# Designing a minibinder against 3-oxoadipate enol-lactonase/4-carboxymuconolactone decarboxylase

The target was 3-oxoadipate enol-lactonase/4-carboxymuconolactone decarboxylase from Actinomycetota.

Target sequence: MTTSPPRPAGDGRSDGERYDQGMRVRREVLSDSHVDRAIAGTTPSTADFQDLITRYAWGEIWTRPGLDRRSRSIAVLSSMIALGHEEEFEMHVHAALRNGLTPDEIVEVILQSAIYAGVPAANTAFRLARPILDQARDFD

Starting binder: PVTDKDIAREIFGVESTKELTEAEHKYYDKFAMISKRFKTVEELKKKFPGDIDEVEELRRERDAAR

Modelled complex:
Amino acid sequence: MTTSPPRPAGDGRSDGERYDQGMRVRREVLSDSHVDRAIAGTTPSTADFQDLITRYAWGEIWTRPGLDRRSRSIAVLSSMIALGHEEEFEMHVHAALRNGLTPDEIVEVILQSAIYAGVPAANTAFRLARPILDQARDFD
Amino acid sequence: PVTDKDIAREIFGVESTKELTEAEHKYYDKFAMISKRFKTVEELKKKFPGDIDEVEELRRERDAAR
């Protein structure tokens, strides 16, 4: 009987290496433009929070091999719909398209969310996604 | 595939997106959203002739303001 060992606590990366990889992943998923705007908007009071996001969201979670980036985007979209995080939802619609979801697949995620997160949340998601998806369809 | 750096350099004529005006960022974000679908910038440009024309005008406006 064989089992894969659990992922060890601590992956051998230094904290600086985790930050650097996190920044690379962040740019790949969200775009250089989004990241550069976020950096430009960082203040002394938000700097530690931005470092935390880069190290732990992007460097730790988004780098894990157990789920690909496309599937991670689906999970994020679903969470943002369910919790009503509208600006983050719009950002992650752009990110999902970059990660290989099609406009039709994003529509399917919203439809799925109507069942488990509720019709009003899905209504809002459709309204917010529509201009982004229309832009993406113009290039098909 | 077309990268973010390819977009910045070959479409907008900048080394970093920090150099872009707000109007240019809207077009950059549009291209960045779908750029991985294209092998080359020329392929991407052929899909968006009107958008590319508009970007060239915005680029000229940015350069003239300096």
């Amino acid at each position: 009987m064989t089992t894969s060992p659990p992922r060890p606590a601590g992956d051998g990366r230094s904290d600086g290496e985790r930050y650097d990889q996190g920044m690379r992943v962040r740019r790949e998923v969200l775009s250089d433009s989004h990241v550069d705007r976020a950096i430009a908007g960082t203040t002394p009071s938000t700097a530690d929070f931005q470092d935390l996001i880069t190290r732990y969201a992007w460097g730790e979670i988004w780098t894990r091999p157990g789920l690909d980036r496309r599937s991670r985007s689906i999970a994020v979209l679903s969470s943002m719909i369910a919790l009503g995080h509208e600006e983050e939802f719009e950002m992650h619609v752009h990110a999902a398209l970059r990660n290989g979801l099609t406009p039709d697949e994003i529509v399917e995620v919203i439809l799925q969310s109507a069942i488990y997160a509720g019709v009003p949340a899905a209504n809002t998601a459709f309204r917010l996604a529509r201009p982004i998806l229309d832009q993406a369809r113009d290039f098909d | 595939p077309v990268t973010d750096k390819d977009i910045a350099r070959e479409i907008f004529g900048v080394e970093s997106t920090k150099e872009l005006t707000e109007a240019e960022h809207k077009y950059y974000d549009k291209f960045a959203m779908i750029s991985k679908r294209f092998k080359t910038v020329e392929e991407l440009k052929k899909k968006f002739p009107g958008d590319i024309d508009e970007v060239e005008e915005l680029r000229r406006e940015r350069d003239a303001a300096r």

Nothing here was measured: the structures and the effects on binding all came from computational prediction.

## Helix 2 and its partners

The first variant was R37->W, in binder helix 2, where the arginine formed a salt bridge with target D140. With it introduced, the prediction was for looser binding than the starting design, which remained the reference. The tryptophan lay against target F139, a contact that apparently did not repay the lost charge pair.

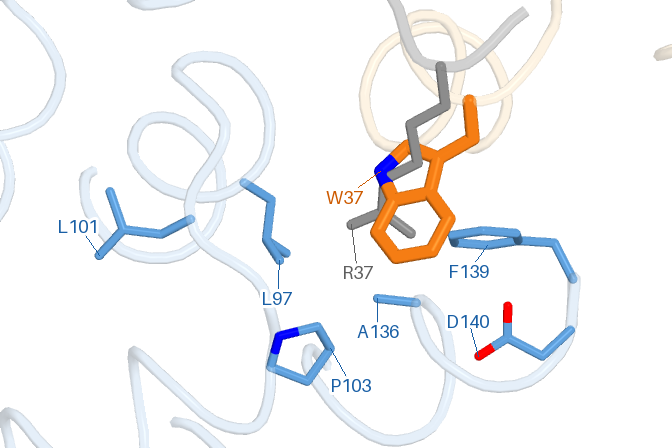
R37->W, with the old side chain gray, the new one orange, and target residues including F139 and D140 blue. Here and below, any dashes link polar atoms that lie close in one sampled model; the text goes by what most predictions agree on, which may be fewer bonds.

In A8->L + M33->I + F48->Y, the helix 1 alanine had no lasting target contact, the helix 2 methionine lay against target H94, L97, Q135 and A136, and the loop phenylalanine touched target F139. This yielded a binder predicted to grip far less firmly than the reference. It could not be placed reliably on the target, so no contacts showed which mutation was responsible.

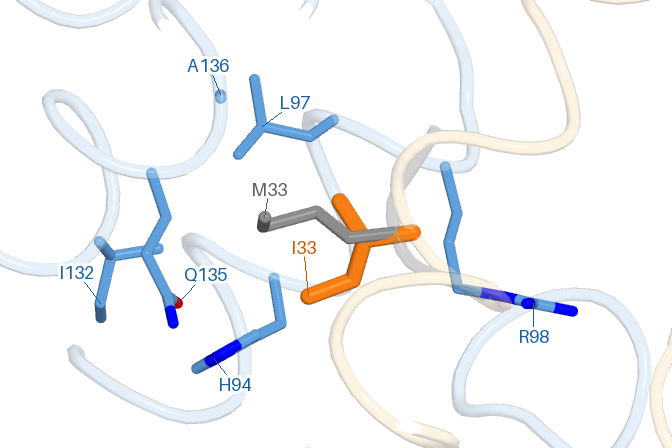
M33->I overlaid on the reference pose, near target H94, L97, Q135 and A136.

D4->R + T17->V + F48->Y changed the same phenylalanine and two polar residues. Binder D4, in helix 1, hydrogen-bonded to the target D32 backbone and paired with target R98, while loop residue T17 touched target D32 and S33 and hydrogen-bonded to D36. Carrying these mutations, the design was predicted to be a much weaker binder. No dependable binding mode emerged. An arginine facing target R98 could be repelled, although that change was not isolated.

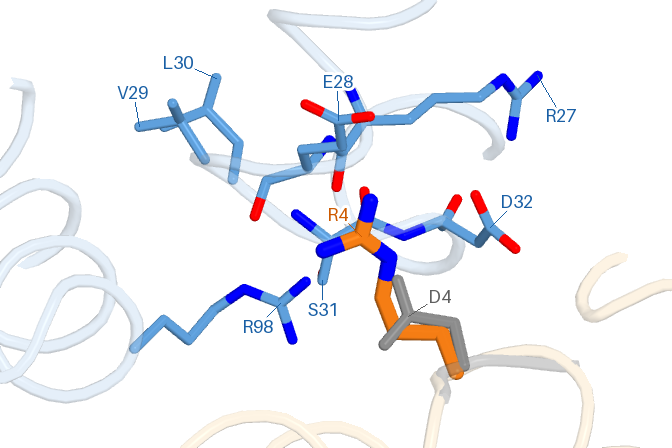
D4->R overlaid on the reference pose, near target S31, D32 and R98.

D4->H + A32->H + K36->L altered binder residues around target R98: D4 paired with it, A32 made a backbone hydrogen bond with it, and K36 grazed both it and target E28. Introduced into the reference, the set produced a large loss in predicted binding. The binder's position became uncertain, perhaps through loss of the salt bridge or crowding by the histidines.

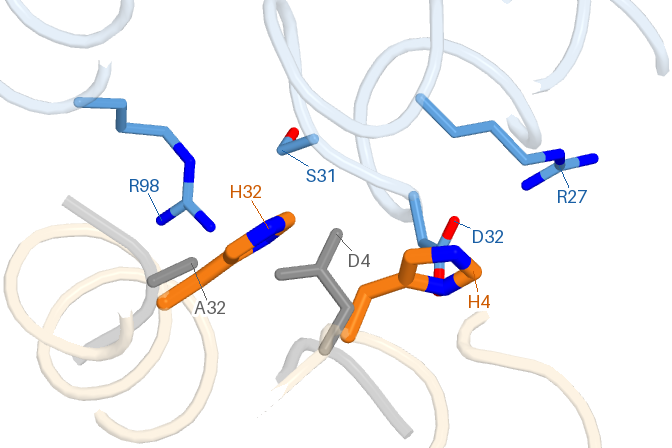
D4->H + A32->H beside target R27, S31, D32 and R98.

I34->W enlarged a helix 2 residue that touched only target F139. The prediction came out tighter, and this variant became the reference. The indole reached target L97, P103 and A136 as well as F139, and binder K47 also engaged F139, although binder H25, K30 and M33 gave up some contact. The broad ring probably covered a hydrophobic patch that isoleucine was too small to span.

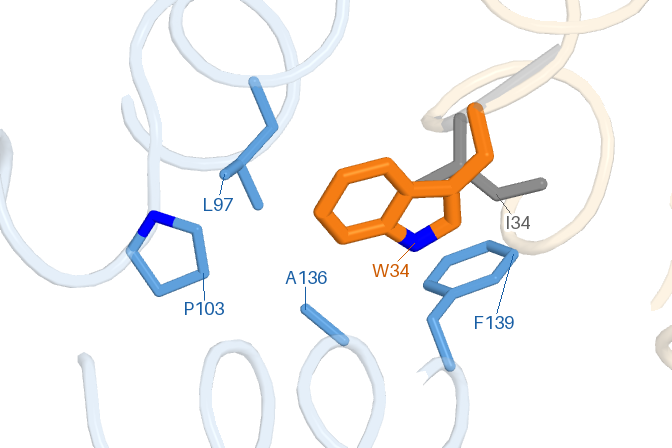
I34->W among target L97, P103, A136 and F139.

## Around target F139, L97 and H94

F48->Y, now alone, added a hydroxyl to the binder loop ring resting on target F139. With it introduced, predicted affinity fell sharply. The tyrosine still touched F139 and gained a hydrogen bond to its backbone, while binder K30 replaced K47 in packing against that residue. These modest rearrangements did not explain so large a loss.

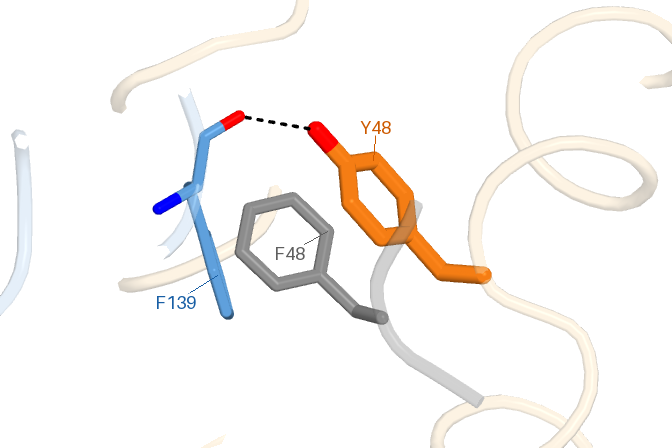
F48->Y beside target F139.

Y28->L + W34->F + K36->R lay entirely in helix 2. Binder Y28 touched target S33, W34 covered the hydrophobic patch, and K36 hydrogen-bonded to the target E28 backbone. With these changes, the model showed looser binding. L28 kept its contact, but F34 no longer reached target L97 or P103. R36 added a hydrogen bond to target N99 while sitting near the positive charges of target R69 and R98. Reduced coverage and repulsion were both plausible causes.

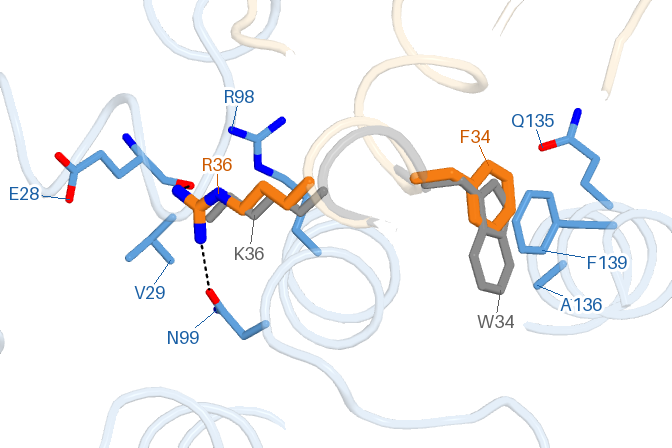
W34->F + K36->R with target E28, R98, N99, A136 and F139.

In M33->T + K36->P + G50->D, the methionine had been lying against target H94, L97 and I132. The lysine bonded to the target E28 backbone close to R98, and the helix 4 glycine had no persistent target contact. The result was a binder predicted to grip more firmly, and all three mutations were carried forward. T33 hydrogen-bonded to target H94 and still touched L97, P36 only brushed target R98, and D50 made no lasting contact. The new polar bond or the removal of a positive charge near R98 may have helped, but their effects could not be separated.

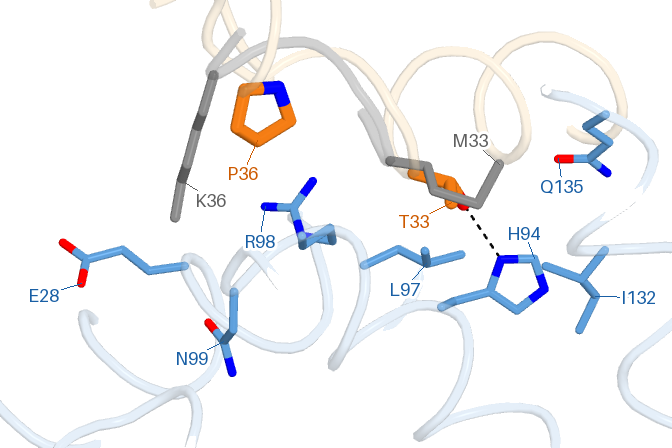
M33->T + K36->P with target E28, H94, L97 and R98.

## The polar face and the hydrophobic patch

D4->G + D29->E + K47->R spanned the interface. Binder D4 contacted target S31, D32 and R98; D29, in helix 2, hydrogen-bonded to target S33 and paired with target R37; and K47, in helix 3, rested on target F139. Carrying this set, the design was expected to bind much more weakly than the reference. G4 lost the aspartate's contacts, and E29 bonded to target S31 instead of its former partners. Binder K5 also lost its salt bridge to target D32. The loss of these charge pairs probably outweighed new bonds from R47 to the target backbone at R137 and D138.

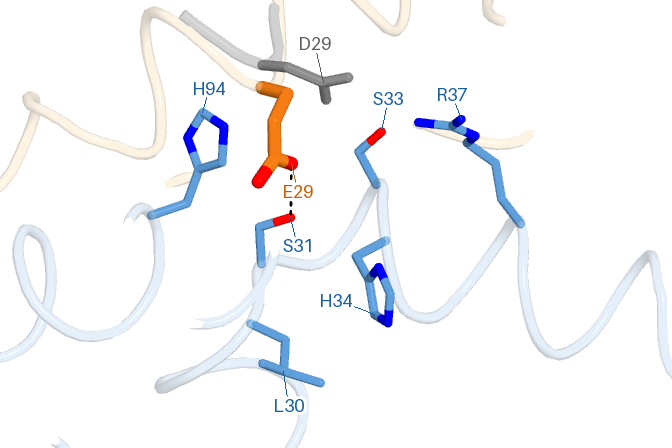
D29->E near target S31, S33 and R37.

K18->L + Y28->F + W34->F changed a loop lysine lying on target D36, the tyrosine on target S33, and the tryptophan, which now also hydrogen-bonded to target Q135. Placed in the reference, these produced a large computed loss in binding. L18 and F28 kept their partners, but F34 lost target L97, P103 and the hydrogen bond. The smaller ring was the likeliest cause, though it was not tested alone.

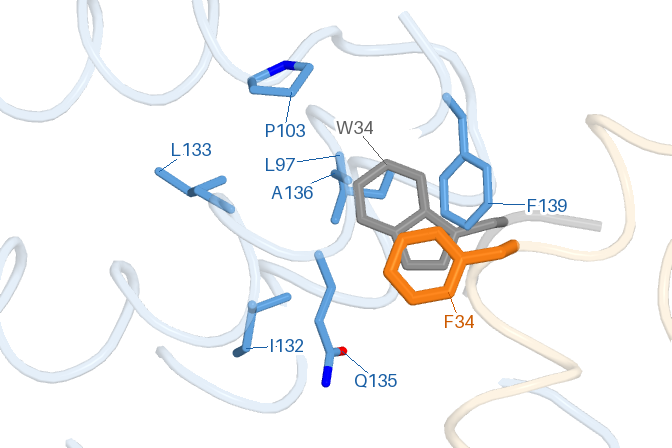
W34->F among target L97, P103, Q135, A136 and F139.

D4->E + T33->V + K47->F replaced the aspartate paired with target R98, the threonine bonded to target H94 and the lysine on target F139. The prediction was far looser than for the reference, with no trustworthy arrangement of the complex. Valine lacks threonine's hydroxyl and glutamate carries its charge farther out than aspartate, so either could have upset a polar contact.

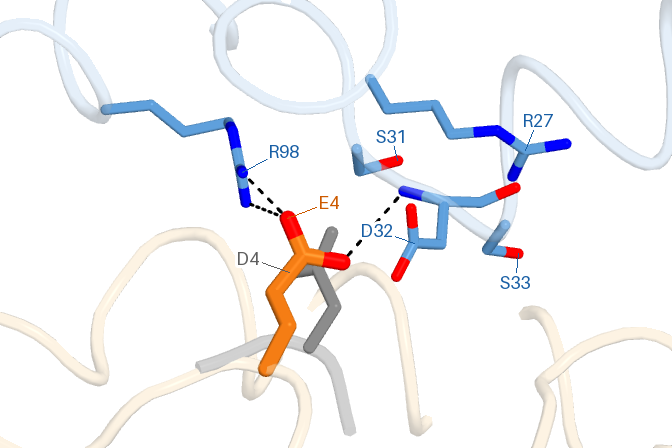
D4->E near target S31, D32 and R98.

K47->V alone put a short, branched side chain in place of the lysine against target F139. Predicted affinity held about steady, and the reference was kept. Valine touched both target D138 and F139, suggesting that this contact did not require a positive charge.

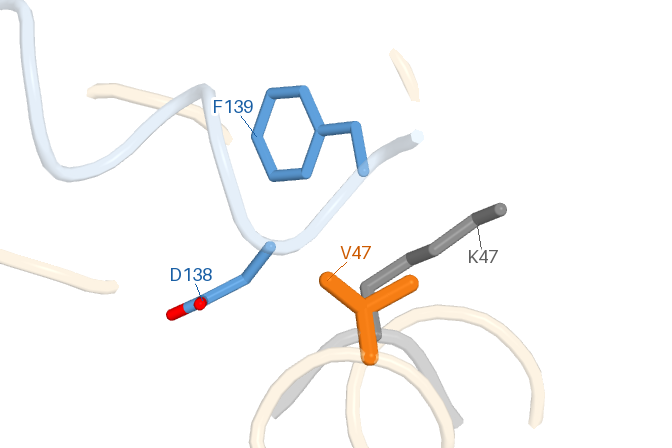
K47->V beside target D138 and F139.

In T17->Y + W34->L + R37->K, the threonine had hydrogen-bonded to target D36, the tryptophan covered the patch, and the arginine now bonded to the target L101 backbone. With these introduced, the model showed much looser binding. Y17 exchanged the D36 bond for one to target R37, L34 reached only target A136 and F139, and K37 rested on F139 without the backbone bond. Binder H25 also lost its hydrogen bonds to target S33 and R37, so both ends of the interface probably suffered.

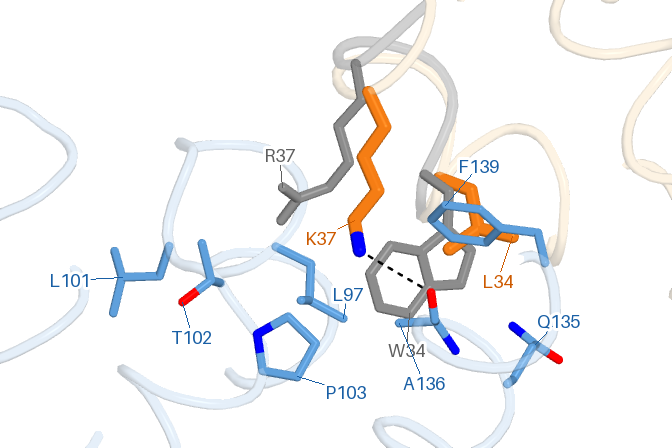
W34->L + R37->K with target L97, L101, P103, A136 and F139.

D4->E + K5->R + K30->Y altered the helix 1 residues paired with target R98 and D32, respectively, and a helix 2 lysine touching target Q135. This gave a binder predicted to hold the target far less firmly, and its placement was too uncertain to read contacts from. Both helix 1 charges were preserved, so side-chain geometry may have mattered there, unless the new tyrosine was responsible.

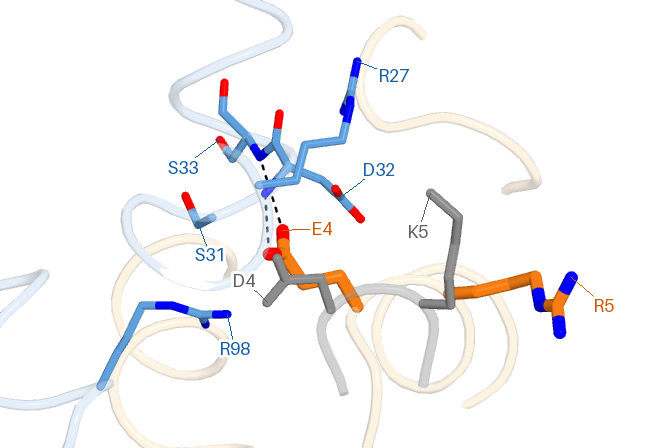
D4->E + K5->R near target R27, D32 and R98.

## Helix 2 and the flanking loops

Y28->F + P36->A + R37->K changed the binder residues that touched target S33, brushed target R98 and bonded to the target L101 backbone. Carrying them, the binder was predicted to be little different from the reference, which was retained. F28 and A36 kept similar contacts, while K37 only grazed target L97 and L101. Neither the tyrosine hydroxyl, the proline ring nor the arginine's hydrogen bond appeared essential, although opposing effects could have cancelled.

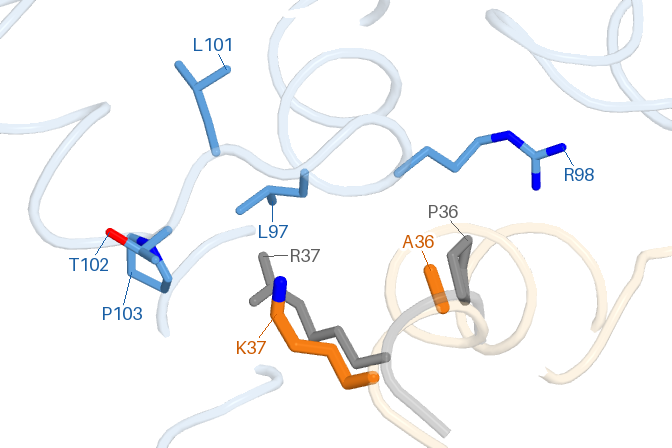
P36->A + R37->K near target L97, R98 and L101.

In K18->Y + K47->E + F48->E, the first residue had rested on target D36 and the other two on target F139. Introduced into the reference, they produced a predicted loss in binding. Those contacts persisted and binder K30 gained a salt bridge to target D138, but E48 also sat near that aspartate. Repulsion at this acidic end of the target, or loss of the phenyl ring, may have been the cost.

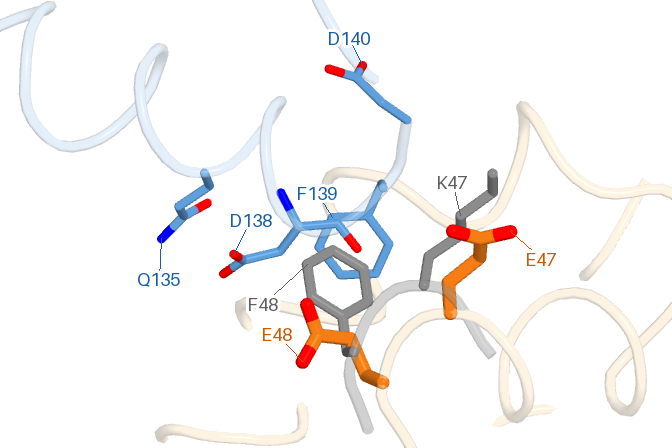
K47->E + F48->E beside target D138, F139 and D140.

K18->L + E22->D + H25->R changed the lysine on target D36, a helix 2 glutamate without lasting target contact, and the histidine hydrogen-bonded to target S33 and R37. The prediction came out tighter, and this became the reference. L18 spread across target D36, R37 and A40, and the binder's own R37 gained a bond to the target L97 backbone. R25 lost the histidine's hydrogen bonds but lay against target R37 despite their like charges. Broader leucine packing may have helped, but L18 had touched only D36 in an earlier, unfavorable combination, so any benefit probably depended on its context.

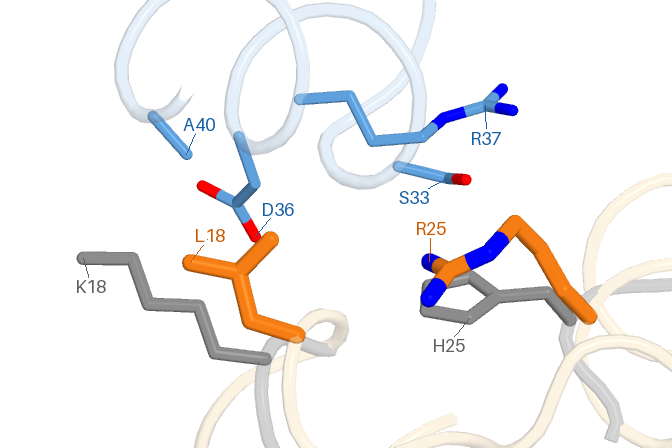
K18->L + H25->R with target S33, D36, R37 and A40.

Y28->F + W34->I + P36->K trimmed the tyrosine on target S33 and restored the starting residues in place of the tryptophan on the patch and the proline near target R98. With these introduced, computed affinity fell. F28 kept its contact and K36 bonded to the target R98 backbone, but I34 touched only target F139, and binder R37 lost its bonds to the target backbone. This fitted the earlier indication that isoleucine left much of the patch uncovered.

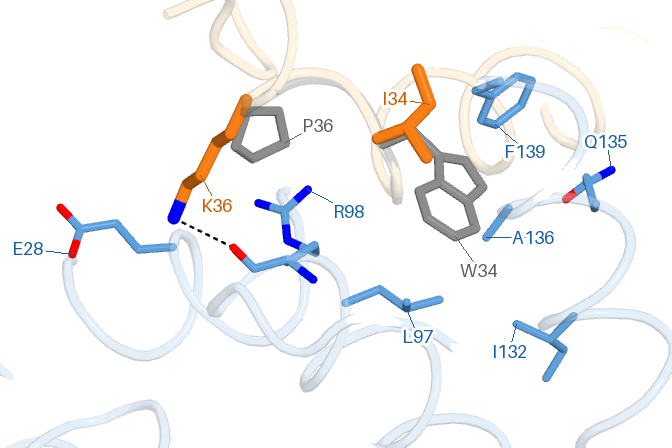
W34->I + P36->K with target L97, R98, A136 and F139.

## The complete interface

The best design was the reference established by K18->L + E22->D + H25->R, which also carried I34->W and M33->T + K36->P + G50->D. It was predicted to bind far better than the starting design, with a confidently modelled interface.

Final binder: PVTDKDIAREIFGVESTLELTDAERKYYDKFATWSPRFKTVEELKKKFPDDIDEVEELRRERDAAR

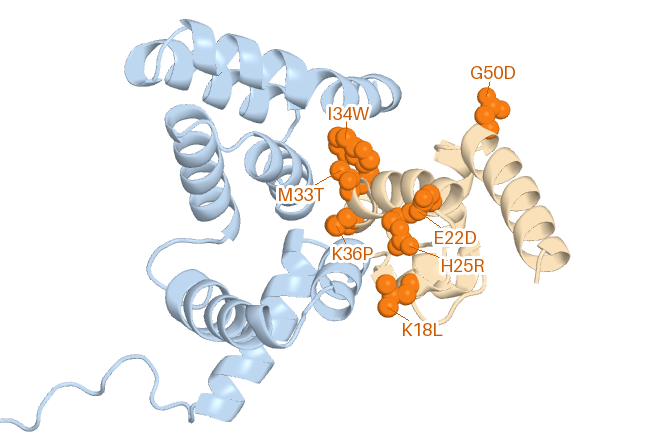
The whole final complex, with the target pale blue, the binder pale orange, and side chains that differ from the start as orange spheres.

The predictions most clearly favored tryptophan at binder position 34, spanning target L97, P103, A136 and F139 and hydrogen-bonding to Q135. Every variant that put a smaller residue in its place lost ground. Nearby, they favored a small hydroxyl-bearing residue at binder position 33 for target H94, together with an uncharged residue at 36 near target R98, though these arrived as part of one set.

On the polar face, the favored binder kept D4 paired with target R98, K5 with target D32, and D29 with target S33 and R37, while T17 bonded to target D36. Every variant that changed D4 fared far worse, even with glutamate, although each carried other mutations. Leucine at binder position 18 was favored alongside D22 and R25. There was some latitude at position 28, which tolerated phenylalanine in one combination, and at 47, which tolerated valine. The predictions argued against tryptophan at binder position 37, tyrosine at 48 and, less certainly, acidic side chains facing target D138.